# Side-chain substitutions in an antibody against ribosomal protein bS6

A tryptophan lies on a strand of small ribosomal subunit protein bS6 from Bacillota, amid the nonpolar and charged side chains that face the antibody Fv examined here. All structures and binding outcomes below are computed predictions, not laboratory measurements.

Target sequence: MRPYELMYIVRPDIEEEKLTQVIEKFSNLIVKEGGEVTKTDKWGKRKLAYVINDKWSEGFYTLVHFNGQPEVVNELDRVMKLTEDVVRHMITRIEE

Starting antibody: VH: QVQLVQSGAEVKKPGASVKVSCKAFGYTSNIYLIHWVRQAPGQGLEWVGWILMWTGLTNYAQKFQGRVTMTRDTSISTAYMELSRLRSDDTAVYYCAREILSKKYLSIWGQGTMVTVSS VL: DIQMTQSPSSVSASVGDRVTIACRASESISNYLNWYQQRPGKAPQLLIYAASNLRSGVPSRFSGSGSGTDFTLTINSLQPEDFATYYCQQSKTFTSTFGGGTKLEIK

The predicted pose of the binder on its target:
């Protein structure tokens, strides 16, 4: 298993309970696919340097550290692309 | 090998602005912070702020709010710090330094850029 | 902002001496405390991260300890290249802060 980090942004007009459900959804997906979540860091609502998707100038940032195989990363990336509440995401392997 | 290379020394008059650049070399993702840290002659390190290269999100020290602007251009892996309404006590070496988000430390530093503000 | 208080501000020592530098945070920062070494005319370099972890390539004569609010950097058996200024830095919050520095001078 290798260490990865995920950062993603959720639309700013999401209800707090729904945001919690989205965060739990991705944590559960990582575990379901055989990964292990090691940290979840909620940055809260933050401004963006420019408008994303011609619509959003802010959003809820969440940073997730997890261990997994490439298959976890592929499935996570796929599901995040299909999740309308997620405005942007990026998954990076932690090197060191 | 990853390194940060900064723009050259600047001499400015009080009231002017300065823009310092910091170019990253090597293969990197955009999930990292570029911190700006300054050091007046004979003094300690002072944190100015950071920018997230991925989205351009910034965080500034309260002392610099309203005078500092940090930007980046991801196509050339370059961060910028602009400081306006300069005064003589802004004379310092300005460093950029990289934090990979999961690490919580500044492992790679630029060589520094001397900014001199004098009348 | 979390204030970082570093002491002493300077110390004179000889090659072979043991030196201890203290750093105190104004509130708990867990182990999010880093140490940097700065030689004259050079950029700072990371020495220790997460209070006690030596960066790869840092000599074992350097050690860090502490958690919460009180931290120390210890240099055992000083070498000529260790005469520099040392800074602590908290990285717990988004608004990072540095200690005032400790200049280590040859006696």
């Amino acid at each position: 298993m290798r260490p990865y980090e995920l950062m993603y942004i959720v639309r700013p007009d999401i209800e707090e309970e729904k945001l919690t459900q989205v965060i739990e959804k991705f944590s559960n997906l990582i575990v379901k696919e055989g990964g292990e979540v090691t940290k979840t860091d909620k940055w809260g609502k933050r401004k963006l340097a420019y408008v994303i998707n011609d619509k959003w100038s802010e959003g809820f940032y969440t940073l997730v550290h997890f261990n997994g195989q490439p298959e976890v990363v592929n499935e996570l990336d796929r599901v995040m692309k299909l999740t309308e509440d997620v405005v942007r995401h990026m998954i990076t392997r932690i090197e060191e | 090998q990853v390194q940060l290379v900064q723009s050259g020394a600047e001499v400015k008059k009080p009231g002017a602005s300065v823009k310092v650049s910091c170019k990253a070399f090597g293969y990197t993702s955009n999930i990292y912070l570029i911190h700006w840290v300054r050091q007046a002659p004979g003094q300690g390190l002072e944190w100015v702020g950071w920018i997230l290269m991925w989205t351009g999100l910034t965080n500034y020290a309260q002392k610099f709010q309203g005078r500092v602007t940090m930007t980046r251009d991801t196509s050339i892996s370059t961060a910028y710090m602009e400081l306006s309404r300069l005064r003589s006590d802004d004379t310092a070496v300005y460093y950029c330094a990289r934090e990979i988000l999961s690490k919580k430390y500044l492992s790679i530093w630029g060589q520094g850029t001397m900014v001199t503000v004098s009348s | 902002d979390i204030q970082m208080t570093q002491s002493p501000s300077s110390v004179s020592a000889s090659v072979g001496d043991r030196v201890t530098i203290a750093c105190r945070a104004s509130e708990s920062i867990s182990n999010y405390l880093n140490w940097y070494q700065q030689r004259p005319g050079k950029a700072p370099q990371l020495l220790i991260y997460a209070a006690s972890n030596l960066r790869s390539g840092v000599p074992s004569r350097f050690s860090g300890s502490g958690s919460g609010t009180d931290f120390t950097l210890t240099i055992n058996s000083l070498q000529p290249e260790d005469f520099a200024t040392y800074y602590c830095q908290q990285s717990k919050t988004f608004t990072s802060t540095f200690g005032g520095g400790t200049k280590l001078e040859i006696k």

Numbering is sequential along each chain. Antibody residues are labelled VH or VL, and unlabelled residues belong to the target. At the start, Trp43 meets VH Leu57, VH Leu101 and VL Phe94. Each round tests one substitution against the template, the best design so far, and only improvements are carried forward.

## Round 1: arginine in place of VL Phe94

Arginine at this CDR-L3 position leaves the modelled interface about the same. The phenylalanine rests against Trp43 and Arg46. Arginine keeps the Trp43 contact, loses Arg46 and forms a salt bridge with Asp41, while VL Tyr32 gains a hydrogen bond to Lys39. The polar gains may simply offset the lost ring packing.

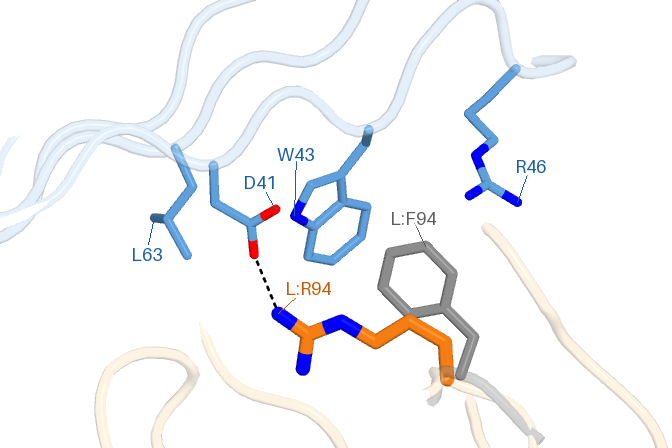
Arginine (orange) in place of VL Phe94 (gray), with target Asp41, Trp43 and Arg46 in blue. Dashes in these pictures mark polar contacts in a single prediction; some don't hold up in repeat predictions, and the text doesn't count them.

## Round 2: leucine in place of VH Lys103

The modelled interface improves with this CDR-H3 substitution, which enters the template. Lysine only grazes Glu96, whereas leucine lies against both Ile94 and Glu96, suggesting that nonpolar packing is worth more here than an unpaired charge. Elsewhere, VH Thr55 reaches Leu48, VL Tyr32 hydrogen-bonds to Lys39, and VH Lys104 comes near the like charge of Lys39.

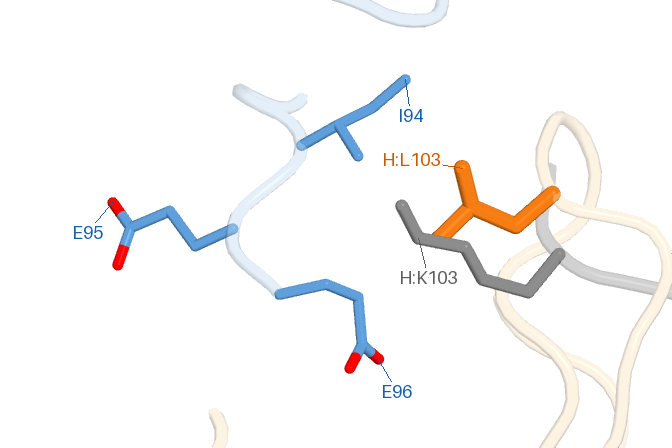
Leucine in place of VH Lys103, with target Ile94, Glu95 and Glu96.

## Round 3: tyrosine in place of VH Lys104

With tyrosine here, the modelled interface deteriorates sharply. The substitution removes the positive charge beside Lys39, packs against that residue and adds hydrogen bonds to it and Asp41. However, VH Ile31 loses Met7, VH Thr55 loses Leu48, and VH Ser102 loses its backbone hydrogen bond to Glu5. Accommodating the ring may disturb the wider fit.

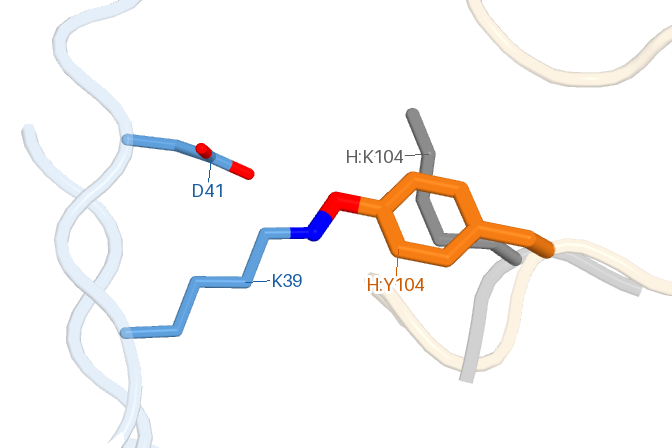
Tyrosine in place of VH Lys104, with target Lys39 and Asp41.

## Round 4: methionine in place of VH Asn30

This CDR-H1 substitution makes little difference to the modelled interface. Methionine settles against Met90, which asparagine only brushes, and VH Tyr105 gains contact with Glu96. The added packing brings no clear predicted benefit, so asparagine stays.

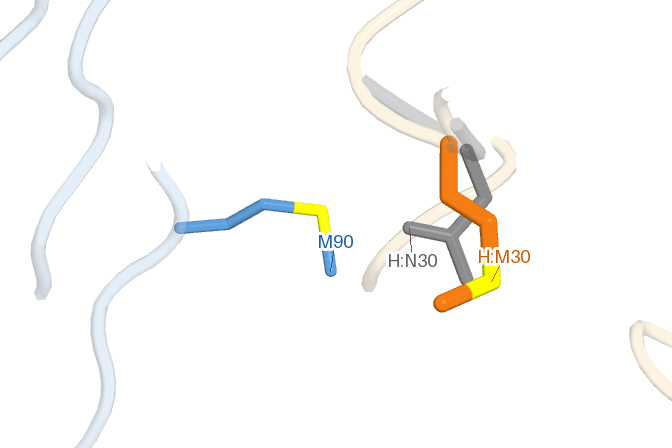
Methionine in place of VH Asn30, with target Met90.

## Round 5: tyrosine in place of VL Phe94

The modelled interface deteriorates when this ring gains a hydroxyl. Tyrosine retains the packing against Trp43 and Arg46 and adds hydrogen bonds to Asp41 and Trp43, but VH Thr55 loses Leu48. The new bonds may not repay the cost of taking the hydroxyl out of water.

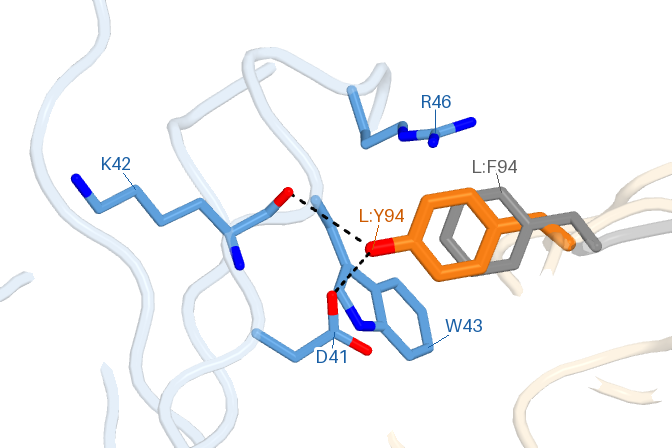
Tyrosine in place of VL Phe94, with target Asp41, Trp43 and Arg46.

## Round 6: valine in place of VH Leu52

Valine at this CDR-H2 position makes the modelled interface deteriorate severely. Leucine leans on Tyr61, and the shorter, beta-branched valine may be unable to reach that ring. The variant cannot be placed reliably on the target, so its contacts are unknown.

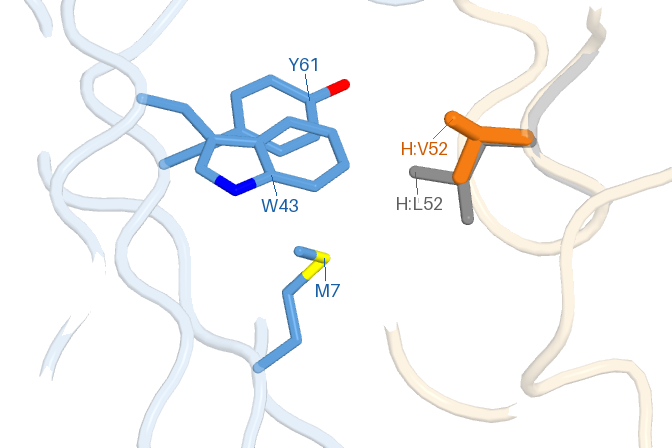
Valine in place of VH Leu52, overlaid on the template's pose, with target Met7, Trp43 and Tyr61.

## Round 7: arginine in place of VH Tyr105

Arginine improves the modelled interface and joins the template. Where tyrosine hardly reaches Glu96, the long, positively charged side chain forms a salt bridge with it. VH Lys104 also no longer sits close to Lys39, so reduced repulsion may contribute alongside the new attraction.

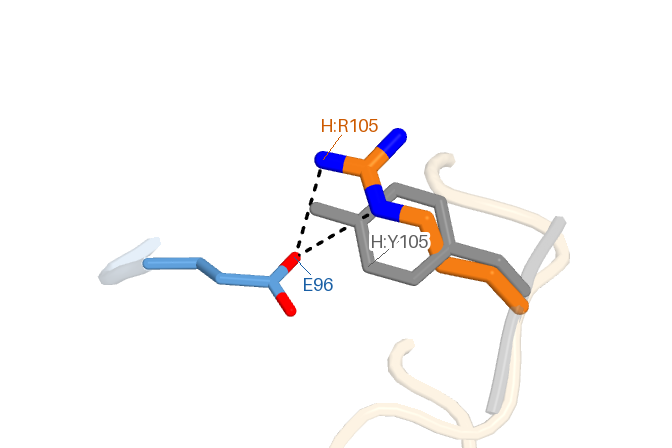
Arginine in place of VH Tyr105, with target Glu96.

## Round 8: histidine in place of VH Trp54

The modelled interface deteriorates greatly with histidine here. Tryptophan spans Met7, Ile9, Arg88, His89 and Met90 on the target's strands. No dependable arrangement emerges for the variant, but its smaller, more polar ring probably cannot cover such a broad patch.

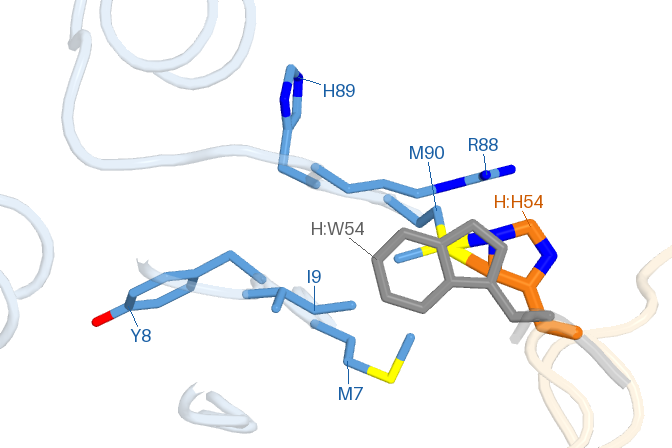
Histidine in place of VH Trp54, with target Met7, Ile9, Arg88, His89 and Met90.

## Round 9: leucine in place of VH Ile31

This exchange of isomers improves the modelled interface, and the template takes the leucine. It keeps isoleucine's contacts with Glu5, Met90 and Thr92 and adds Met7. VH Trp50 also meets Trp43, while VH Ser29 stops packing against Thr92. Moving the branch farther from the backbone seems to give a better fit at the same size.

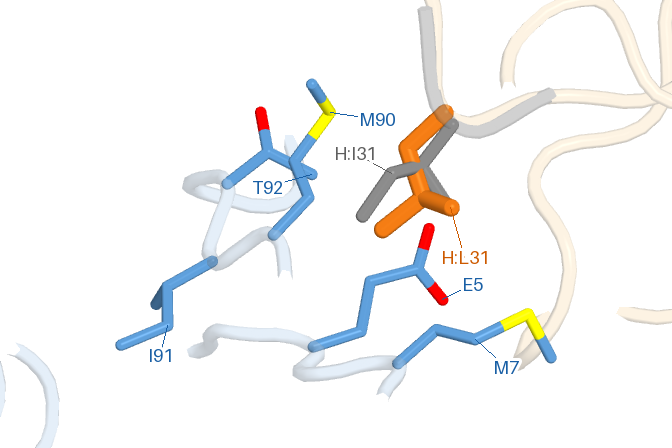
Leucine in place of VH Ile31, with target Glu5, Met7, Met90 and Thr92.

## Round 10: arginine in place of VL Tyr32

The modelled interface holds roughly steady after this CDR-L1 substitution. Tyrosine's hydrogen bond to Lys39 gives way to a pair of nearby positive charges, but VH Lys104 gains a salt bridge with Asp41. These effects plausibly cancel, and the template keeps tyrosine.

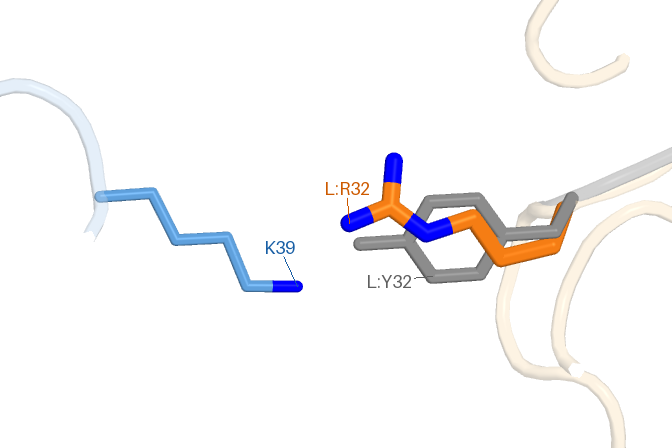
Arginine in place of VL Tyr32, with target Lys39.

## Round 11: lysine in place of VH Leu103

When lysine returns, the modelled interface deteriorates. It touches Glu96 but lacks leucine's contact with Ile94. Packing is also lost between VH Ile100 and Ile94, VH Ser107 and Glu96, and VH Trp50 and Trp43. As in round 2, a nonpolar side chain appears preferable despite the neighbouring acid.

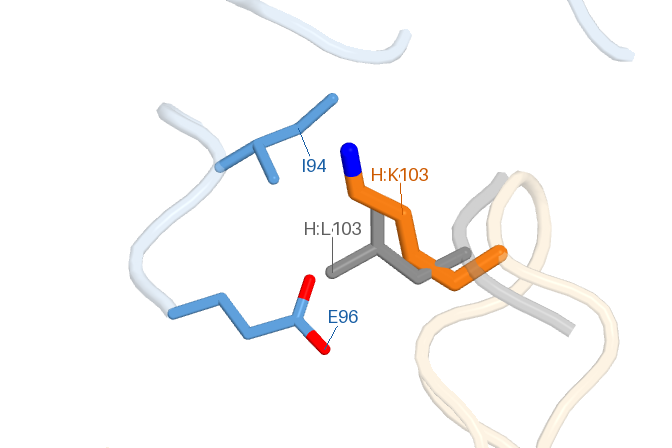
Lysine in place of VH Leu103, with target Ile94 and Glu96.

## Round 12: tryptophan in place of VH Leu57

The modelled interface deteriorates with this larger CDR-H2 residue. Leucine fits among Trp43, Arg46 and Tyr61. Tryptophan keeps Trp43 and Arg46 but misses Tyr61, and VH Trp50 parts from Trp43. The rigid ring system may be too bulky for the space.

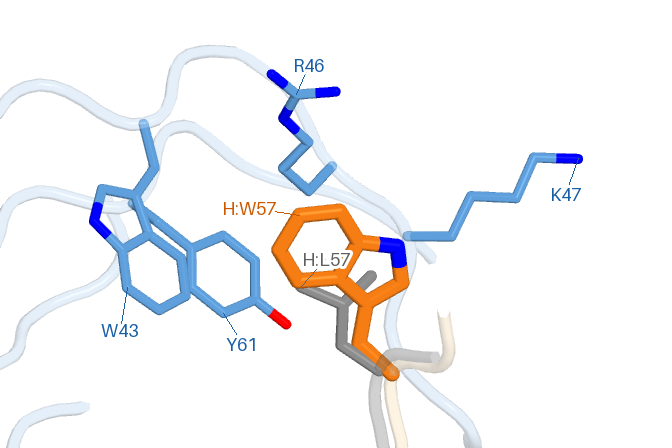
Tryptophan in place of VH Leu57, with target Trp43, Arg46 and Tyr61.

## Round 13: asparagine in place of VH Ser29

Asparagine leaves the modelled interface essentially unchanged. Serine hydrogen-bonds to Thr92, whereas asparagine rests against it. Either way of meeting the threonine seems adequate, and serine remains in the template.

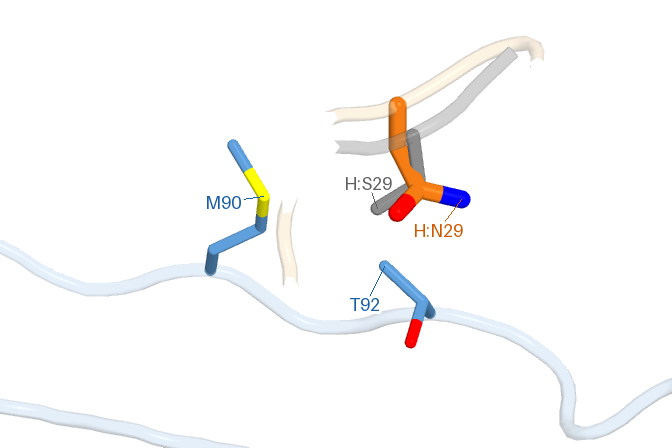
Asparagine in place of VH Ser29, with target Met90 and Thr92.

## Round 14: methionine in place of VH Leu103

With methionine, the modelled interface deteriorates. It keeps leucine's contact with Ile94 but not with Glu96. In the same loop, VH Ile100 leaves Ile94, VH Ser102 loses its backbone hydrogen bond to Glu5, and VH Ser107 loses its hydrogen bond to Glu96. New packing of VH Ser29 against Thr92 and VH Asn30 against Met90 apparently fails to compensate. Leucine's shape, beyond being nonpolar, may help seat CDR-H3.

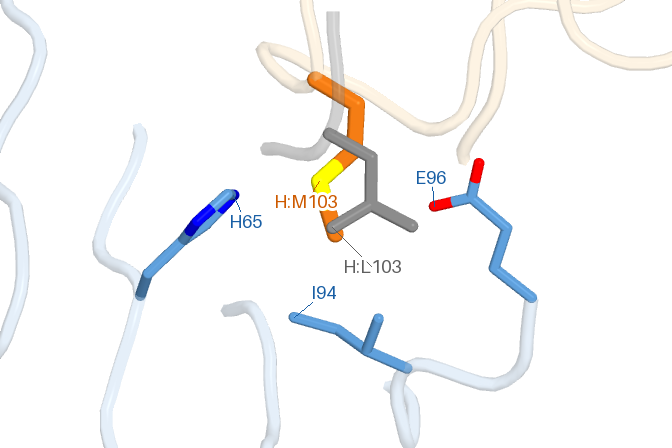
Methionine in place of VH Leu103, with target His65, Ile94 and Glu96.

## Round 15: threonine in place of VH Leu33

Little changes in the modelled interface with threonine, and the template stands. Leucine only skims Trp43, and threonine makes no consistent target contact, so there is probably little to lose here.

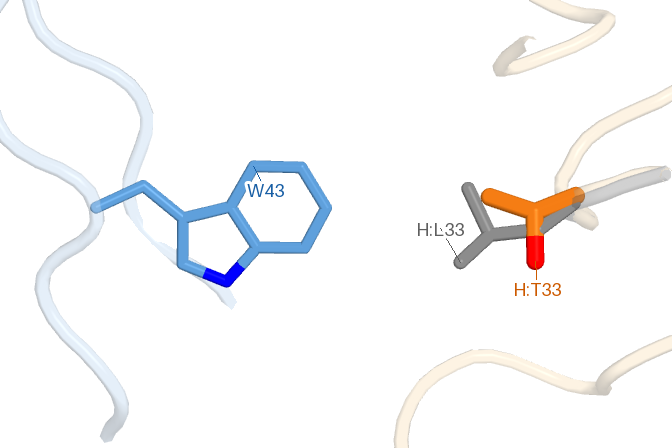
Threonine in place of VH Leu33, with target Trp43.

## The best design and what bS6 wants from a binder

The best design has leucine in place of VH Ile31, leucine in place of VH Lys103 and arginine in place of VH Tyr105. Its modelled interface improves greatly on the start and is predicted with confidence.

Final antibody: VH: QVQLVQSGAEVKKPGASVKVSCKAFGYTSNLYLIHWVRQAPGQGLEWVGWILMWTGLTNYAQKFQGRVTMTRDTSISTAYMELSRLRSDDTAVYYCAREILSLKRLSIWGQGTMVTVSS VL: DIQMTQSPSSVSASVGDRVTIACRASESISNYLNWYQQRPGKAPQLLIYAASNLRSGVPSRFSGSGSGTDFTLTINSLQPEDFATYYCQQSKTFTSTFGGGTKLEIK

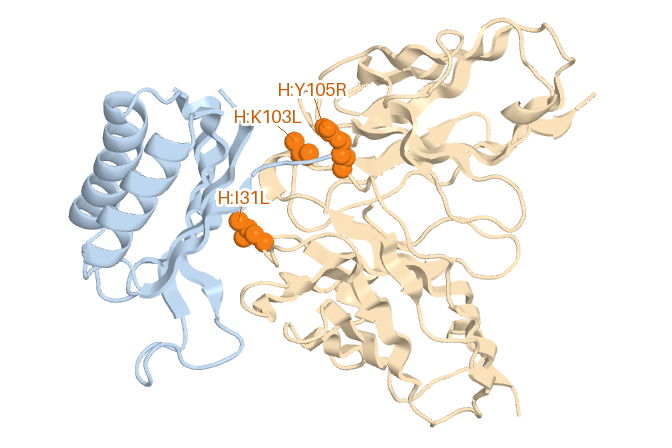
The final complex, with the target pale blue, the antibody pale orange and the side chains that differ from the start as orange spheres.

The predictions favor closely fitted nonpolar side chains over the target's strands. VH Trp54 supplies a broad ring across the patch around Met7 and Met90, with VH Leu31 alongside, while VH Leu52 and VH Leu57 meet Tyr61 and VL Phe94 meets Trp43. VH Leu101 against Met7, Trp43 and Leu63, and the hydrogen bonds of VH Thr55 to Ala49 and Tyr61 and of VH Ser102 to Glu5, also belong to this interface, though no round varies them. At the target's C-terminal loop, the preferred partners are a leucine at VH 103 against Ile94 and an arginine at VH 105 paired with Glu96.

The predictions disfavor shrinking VH Leu52 or VH Trp54, putting bulky rings at VH 57 or VH 104, using lysine or methionine at VH 103, and adding a hydroxyl to VL Phe94. Substitutions that themselves bond to Asp41 bring no predicted gain, so a new polar contact is best judged together with what happens across the rest of the interface.